Biochemist: The target is a LexA repressor DNA-binding domain-containing protein from Kaistia.

Target sequence: MMHRCPCCQHEFADPEPPVGLTRVQARVLRVIKDLIAKRGFSPSYAEICAAAGMPSRSSINRVVCALHERGFINFHPGRARSISIVQQRAAA

Starting antibody Fv: VH: QVQLQQSGAELVKPGASVKLSCKASGYTFTDKSMQWVKQRPGQGLEWIGEIYPKYGLINYNQKFKGKATLTVDTSSSTAYMQLSSLTSEDSAVYYCANITPTSAYWGQGTTLTVSS VL: DVVMTQTPLSLPVSLGDQASISCRSSQSLLNYNGNTYLHWYLQKPGQSPKLLIYKVSNRASGVPDRFSGSGSGTDFTLKISRVEAEDLGVYFCSQSGGGPMTFGGGTKLEIK

Predicted complex (target, then binder):
Amino acid sequence: MMHRCPCCQHEFADPEPPVGLTRVQARVLRVIKDLIAKRGFSPSYAEICAAAGMPSRSSINRVVCALHERGFINFHPGRARSISIVQQRAAA
Amino acid sequence: QVQLQQSGAELVKPGASVKLSCKASGYTFTDKSMQWVKQRPGQGLEWIGEIYPKYGLINYNQKFKGKATLTVDTSSSTAYMQLSSLTSEDSAVYYCANITPTSAYWGQGTTLTVSS
Amino acid sequence: DVVMTQTPLSLPVSLGDQASISCRSSQSLLNYNGNTYLHWYLQKPGQSPKLLIYKVSNRASGVPDRFSGSGSGTDFTLKISRVEAEDLGVYFCSQSGGGPMTFGGGTKLEIK
Repeated sequence: MMHRCPCCQHEFADPEPPVGLTRVQARVLRVIKDLIAKRGFSPSYAEICAAAGMPSRSSINRVVCALHERGFINFHPGRARSISIVQQRAAA
Repeated sequence: QVQLQQSGAELVKPGASVKLSCKASGYTFTDKSMQWVKQRPGQGLEWIGEIYPKYGLINYNQKFKGKATLTVDTSSSTAYMQLSSLTSEDSAVYYCANITPTSAYWGQGTTLTVSS
Repeated sequence: DVVMTQTPLSLPVSLGDQASISCRSSQSLLNYNGNTYLHWYLQKPGQSPKLLIYKVSNRASGVPDRFSGSGSGTDFTLKISRVEAEDLGVYFCSQSGGGPMTFGGGTKLEIK
């Protein structure tokens, strides 16, 4: 494991999540997808904070870690602009 | 079709400021980053920065921090770049552009001449 | 910042010749997502730059197949198989990937 983010350290308030995500997780994922789709590269954590209206980078780190654990993204902890969207393929 | 229409040529004195504009059409203005690029005669291209209107994200080339200020007016689909404390080194053609890893649309350029 | 070095600075050709332009980056342009963000532009006299090739080898819409790009890592090449008059101008390589975008110094393709 090259990743340092132990997602079990974070507790999330549970608003009614769309499709298995918390409201905040869904918003951050949508921002990440939009920035990658429109610009062609991963946003920085600072950009995610600004675009998603998050109060701090530590809040973003917890959400990014949760999205990774749930299989929505890959990322490299400690490396700027390393987030990618996981594409799910049906088993053949 | 994407079109980027830039403001006309400017002749300004050293020490002044100028605000260049770039009016966008043919796409939803907030869906693309607007980038600014400097080209001096006989020189290559220098990236100044970008503004992504949807989220108000701005990234500057460190070389241009304090020189350039990027803004947008989403109601008129117009991006602006203000250049301050002008010197002869700021004389150049300035382009606005929408650049992604798979496409690029450029304005026609604005010539700025800084002369006493 | 990634430094982009183009050679040659000037490339005189006769119409119909093959032309080859080199671009070298100061660090690998391979992204973690498998893409290599190296692009080529042509700027004709009095015009803005136009995208020719994106991500090393993909021709932009409307670009003739006599233009081809190749390379990997830090070394890249643009080839024009048979130069036509409309191909004359200055060619720039560029890199994009979330940091400051940077450009090569340009290669002027001109009639000898």

Structural biologist: All structures and binding changes here are computational predictions, not measurements.

Biochemist: Numbering each chain sequentially, what happens with serine in place of VH Tyr52 and glutamate in place of VH Lys54?

Structural biologist: The pair is predicted to weaken binding. In the starting parent, Tyr52 hydrogen-bonds to target Asp34 and rests against Leu35, Lys38 and Arg39, while VH Lys54 forms a salt bridge with that same aspartate. The variant cannot be placed reliably. Lost ring packing and charge repulsion are plausible causes, but neither is isolated.

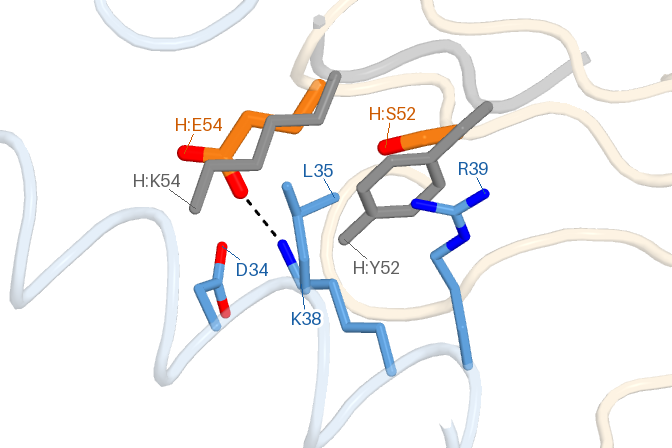
Serine and glutamate in place of VH Tyr52 and Lys54, with old side chains gray, new ones orange, and target Asp34, Leu35, Lys38 and Arg39 blue. The close-ups each come from a single predicted structure, whose polar contacts are dashed; the discussion ignores those that don't recur across predictions.

Biochemist: What about asparagine in place of VH Lys32?

Structural biologist: The modelled interface improves, making this the parent. Lysine has no consistent contact, and asparagine only grazes target Lys38. Elsewhere, VH Pro101 now meets that target lysine, and VL Asn33 hydrogen-bonds to the backbone of target Gly40. Removing a positive charge near Lys38 may ease the approach.

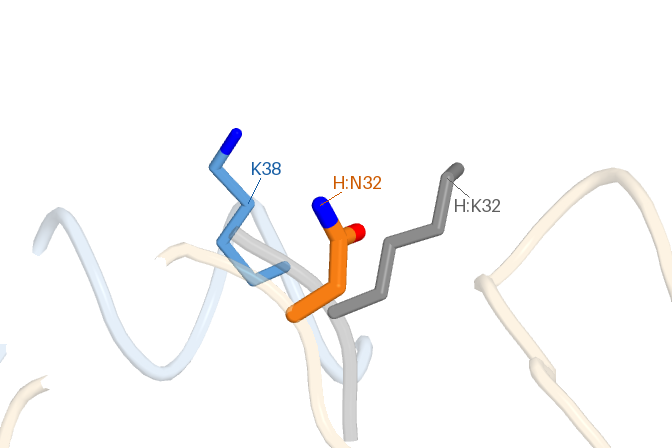
Asparagine in place of VH Lys32, beside target Lys38.

Biochemist: And arginine in place of VL Gly98?

Structural biologist: The predicted effect is negative. Glycine's backbone hydrogen-bonds to target Arg81, whereas its replacement finds no lasting partner. Both contacts just gained elsewhere also disappear, although VH Asp31 and Pro101 make new ones.

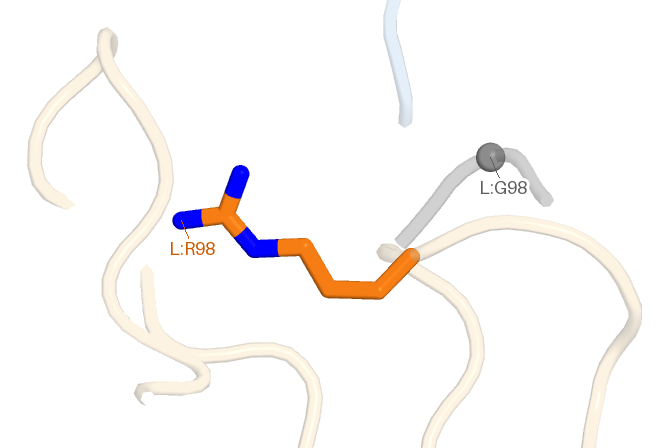
Arginine in place of VL Gly98, with the parent overlaid on the new pose and no target residue near enough to draw.

Biochemist: How does threonine in place of VH Asn32 fare?

Structural biologist: It is predicted to be harmless, without benefit, so asparagine stays. The faint contact with target Lys38 goes, suggesting that it contributes little.

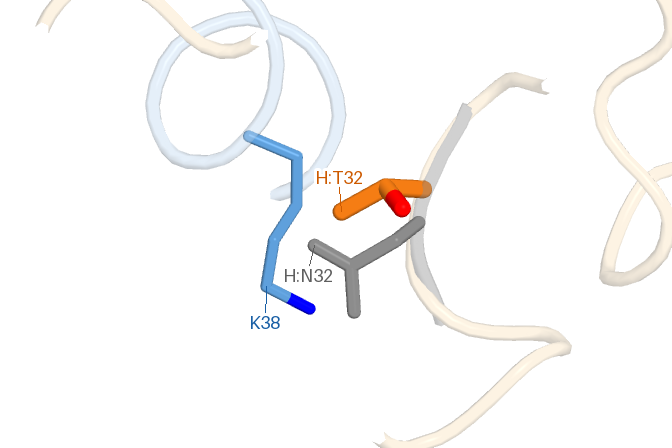
Threonine in place of VH Asn32, with target Lys38.

Biochemist: What does phenylalanine in place of VH Tyr52 do?

Structural biologist: This variant is expected to be a stronger binder and becomes the parent. Either ring lies against target Leu35, Lys38 and Arg39, and a backbone hydrogen bond now links VH Asp31 with target Lys38. Tyrosine's original bond to target Asp34 is already absent before this change, so removing the hydroxyl may avoid burying an unpartnered polar group.

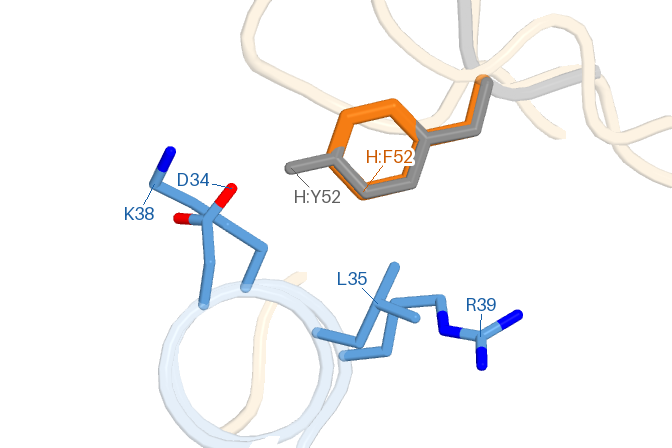
Phenylalanine in place of VH Tyr52, among target Asp34, Leu35, Lys38 and Arg39.

Biochemist: What about aspartate in place of VL Gly98?

Structural biologist: The modelled interface deteriorates. An acid might seem suited to target Arg81, but it makes no persistent contact. Glycine's backbone bond to that arginine is lost, along with the bond from VL Asn33 to target Gly40.

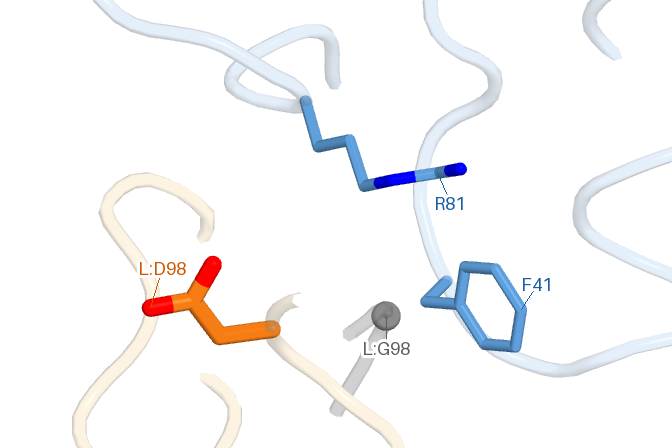
Aspartate in place of VL Gly98, with target Phe41 and Arg81.

Biochemist: And phenylalanine in place of VH Asn32?

Structural biologist: The predicted effect is neutral, and the parent stays. The ring meets target Lys38 more fully than asparagine does, to no advantage. With three quite different uncharged residues performing alike, the earlier gain probably comes from removing lysine.

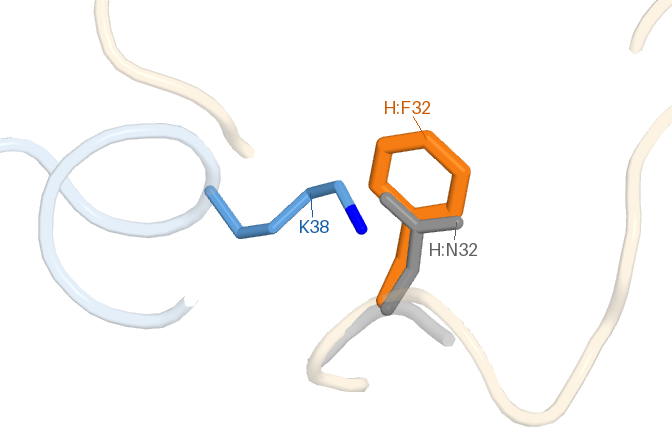
Phenylalanine in place of VH Asn32 near target Lys38, with the parent overlaid on the new pose.

Biochemist: What follows from arginine in place of VL Tyr32?

Structural biologist: That is predicted to be harmful. Tyrosine lies against target His76, Arg79 and Ser82. Arginine keeps the His76 contact and adds a hydrogen bond there, but brings its positive charge close to Arg79, which may outweigh the gain. VL Asn33 also loses its bond to target Gly40.

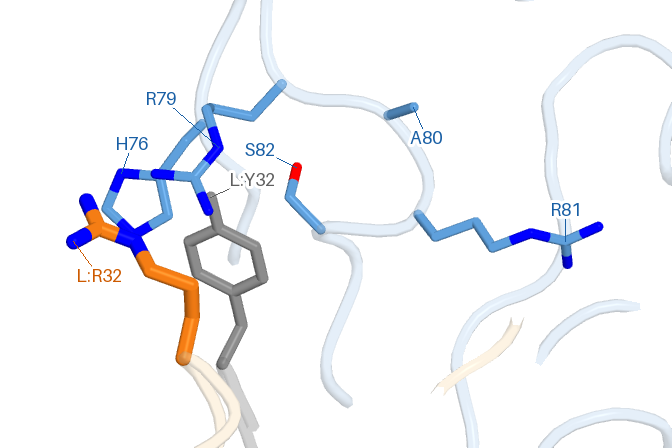
Arginine in place of VL Tyr32, with target His76 and Arg79 through Ser82.

Biochemist: How about isoleucine in place of VL Gly98?

Structural biologist: It is expected to give a weaker binder. The backbone bond to target Arg81 goes again, and isoleucine makes no stable contact. Since basic, acidic and hydrophobic replacements all lose that bond, the loop probably depends on glycine's small size or backbone freedom.

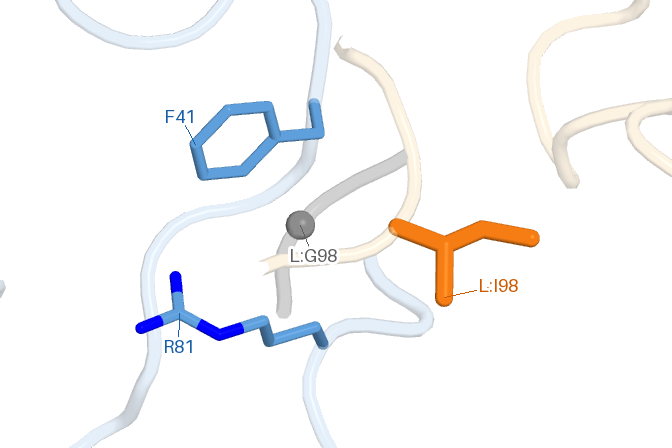
Isoleucine in place of VL Gly98, with target Phe41 and Arg81.

Biochemist: What happens with serine in place of VL Tyr32 and phenylalanine in place of VL Gly99?

Structural biologist: Together they are predicted to strengthen binding, and both enter the parent. Serine trades tyrosine's packing for a hydrogen bond to target Ser84. Where glycine has no regular partner, the new ring settles against target Phe41 and Arg81, plausibly suiting their flat aromatic and guanidinium groups.

VH Trp47, Glu50 and Asn59 gain contacts with target Phe41, Arg39 and Arg81, respectively, while VL Asn33 and Tyr37 lose their hydrogen bonds to target Gly40. Neither change can be credited alone.

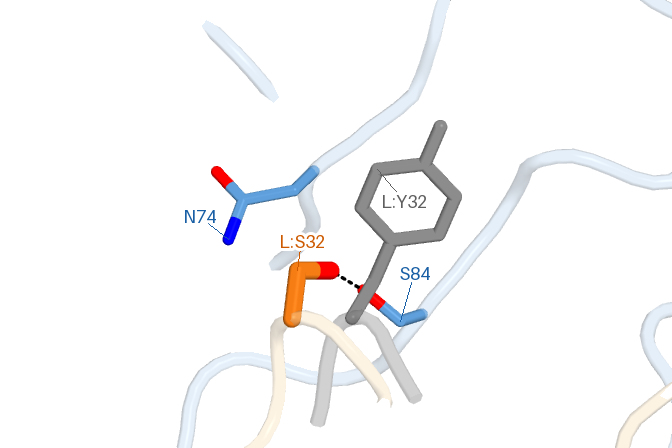
Serine in place of VL Tyr32 near target Asn74 and Ser84, with the previous parent overlaid on the new pose.

Biochemist: And threonine in place of VL Asn31?

Structural biologist: Predicted binding is about the same, so asparagine remains. A marginal contact with target Ser84 disappears, while VL Asn33 gains packing and a backbone hydrogen bond at target Ile85, with no net benefit.

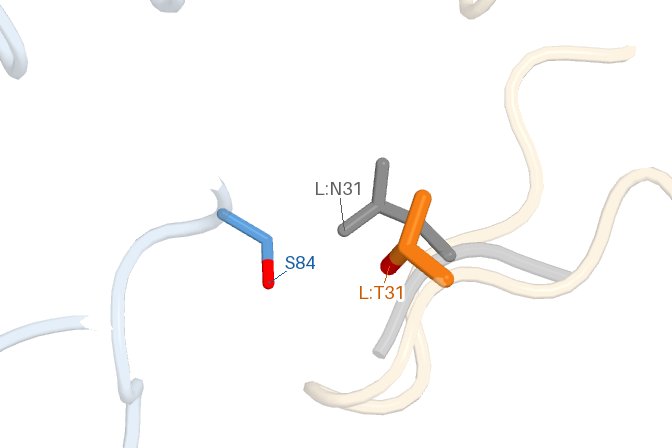
Threonine in place of VL Asn31, with target Ser84.

Biochemist: What does glycine in place of VH Leu57 do?

Structural biologist: The modelled interface deteriorates sharply. The parent's leucine nestles against target Leu35 and Glu47, whereas the variant has no trustworthy bound arrangement. Glycine removes that nonpolar bulk and may also loosen the CDR-H2 loop.

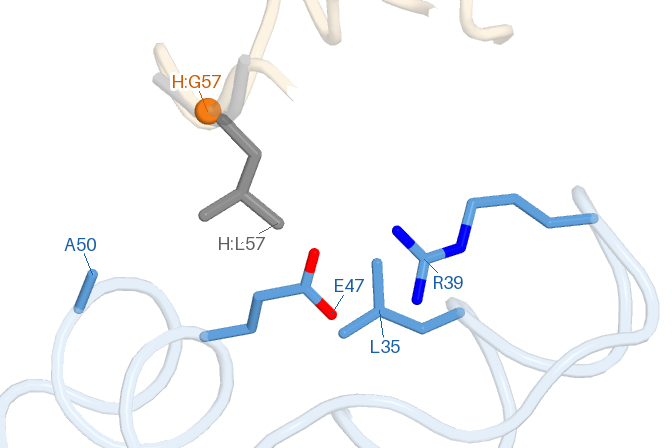
Glycine in place of VH Leu57, overlaid on the parent's pose, with target Leu35, Arg39, Glu47 and Ala50.

Biochemist: What about valine in place of VH Thr100 with leucine in place of VL Phe99?

Structural biologist: The predicted effect is negative. Valine touches target Lys38 as threonine does, while leucine keeps target Phe41 but loses Arg81. Packing by VH Trp47 and Glu50 also goes, as does a backbone-to-backbone bond between VL Ser96 and target Phe41. Losing the ring is a plausible cause, though valine may share responsibility.

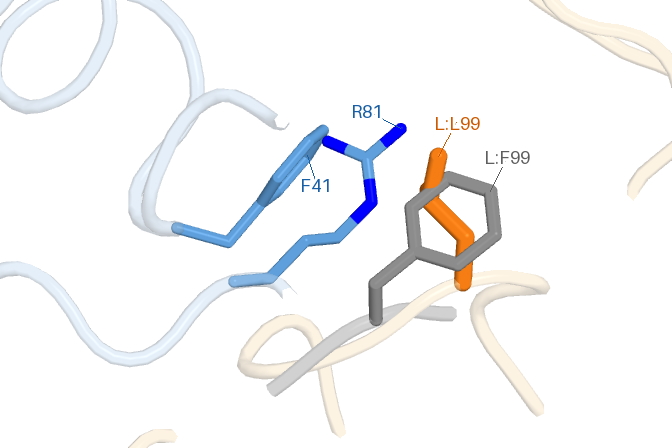
Leucine in place of VL Phe99, with target Phe41 and Arg81.

Biochemist: How does leucine in place of VL Gly97 fare?

Structural biologist: It is predicted to be harmless but no help, and is not kept. Glycine skims target Gly40 and Phe41, and leucine merely brushes Phe41 and Ser42, so the extra bulk apparently finds little to grip.

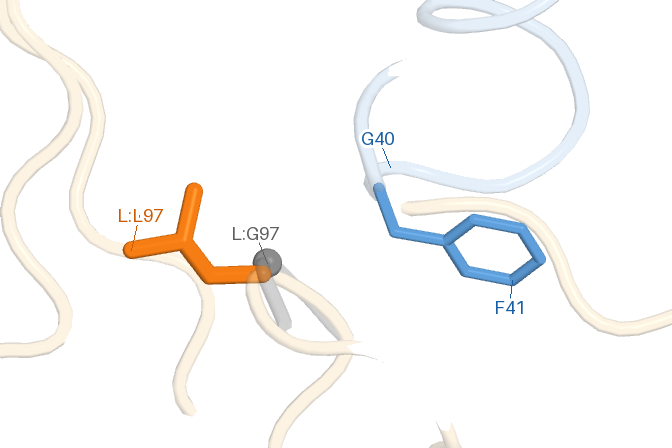
Leucine in place of VL Gly97, with target Gly40 and Phe41.

Biochemist: And asparagine in place of VL Tyr37 with isoleucine in place of VL Ser96?

Structural biologist: The predicted effect is neutral, leaving the parent unchanged. Tyrosine lightly touches target Ile36 and Gly40, asparagine only the latter. The new isoleucine adds packing against Gly40 and preserves the bond to target Phe41, which uses only backbone atoms. VH Pro101 loses contact with target Arg39, so gains and losses may cancel.

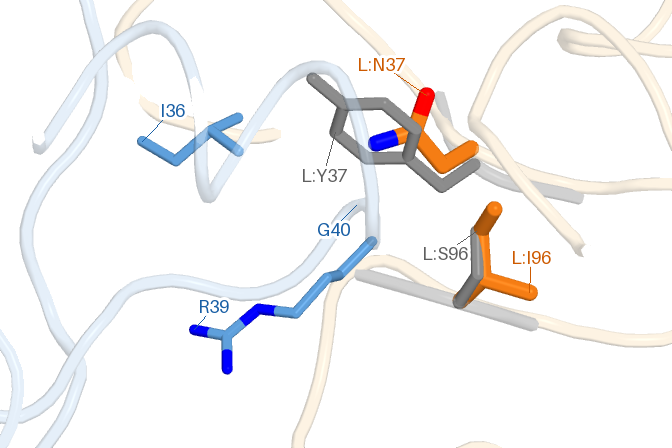
Isoleucine and asparagine in place of VL Ser96 and Tyr37, with target Ile36, Arg39 and Gly40.

Biochemist: Which design comes out best overall?

Structural biologist: The current parent, carrying VH Asn32 and Phe52 with VL Ser32 and Phe99. It is expected to be a much stronger binder than the starting antibody, and its interface is modelled with confidence.

Its sequence: VH: QVQLQQSGAELVKPGASVKLSCKASGYTFTDNSMQWVKQRPGQGLEWIGEIFPKYGLINYNQKFKGKATLTVDTSSSTAYMQLSSLTSEDSAVYYCANITPTSAYWGQGTTLTVSS VL: DVVMTQTPLSLPVSLGDQASISCRSSQSLLNSNGNTYLHWYLQKPGQSPKLLIYKVSNRASGVPDRFSGSGSGTDFTLKISRVEAEDLGVYFCSQSGGFPMTFGGGTKLEIK

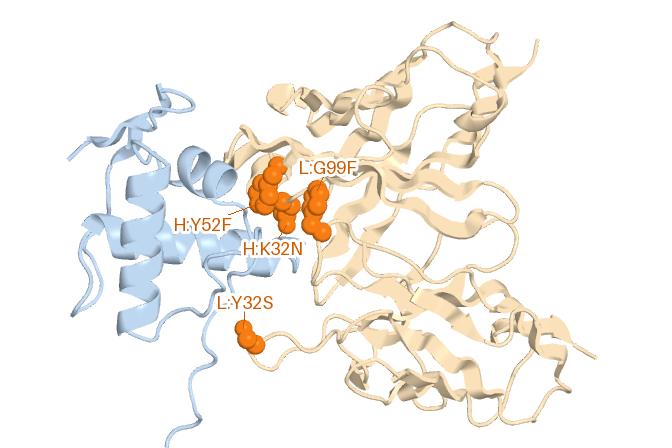
The final complex, with the target pale blue, the binder pale orange and side chains that differ from the start as orange spheres.

Biochemist: So what does this target want from a binder?

Structural biologist: The predictions favor nonpolar packing around target Leu35, Lys38 and Arg39, supplied by VH Phe52 and Leu57. Polar partners surround it: VH Lys54 and Tyr55 for target Asp34, VH Glu50 for target Arg39, and VH Asn59 for target Glu47 and Arg81. VH position 32 does best uncharged.

They also favor enclosing target Phe41 with VH Trp47, VL Met101 and an aromatic ring at VL 99, plus a backbone bond from VL 96. That ring's benefit is predicted only alongside a small, polar serine at VL 32, which reaches target Ser84.

They argue against stripping VH Leu57 of its side chain, combining a small VH 52 with an acidic VH 54, putting positive charge near target Arg79, or replacing VL Gly98. Extra contact alone is not always expected to help.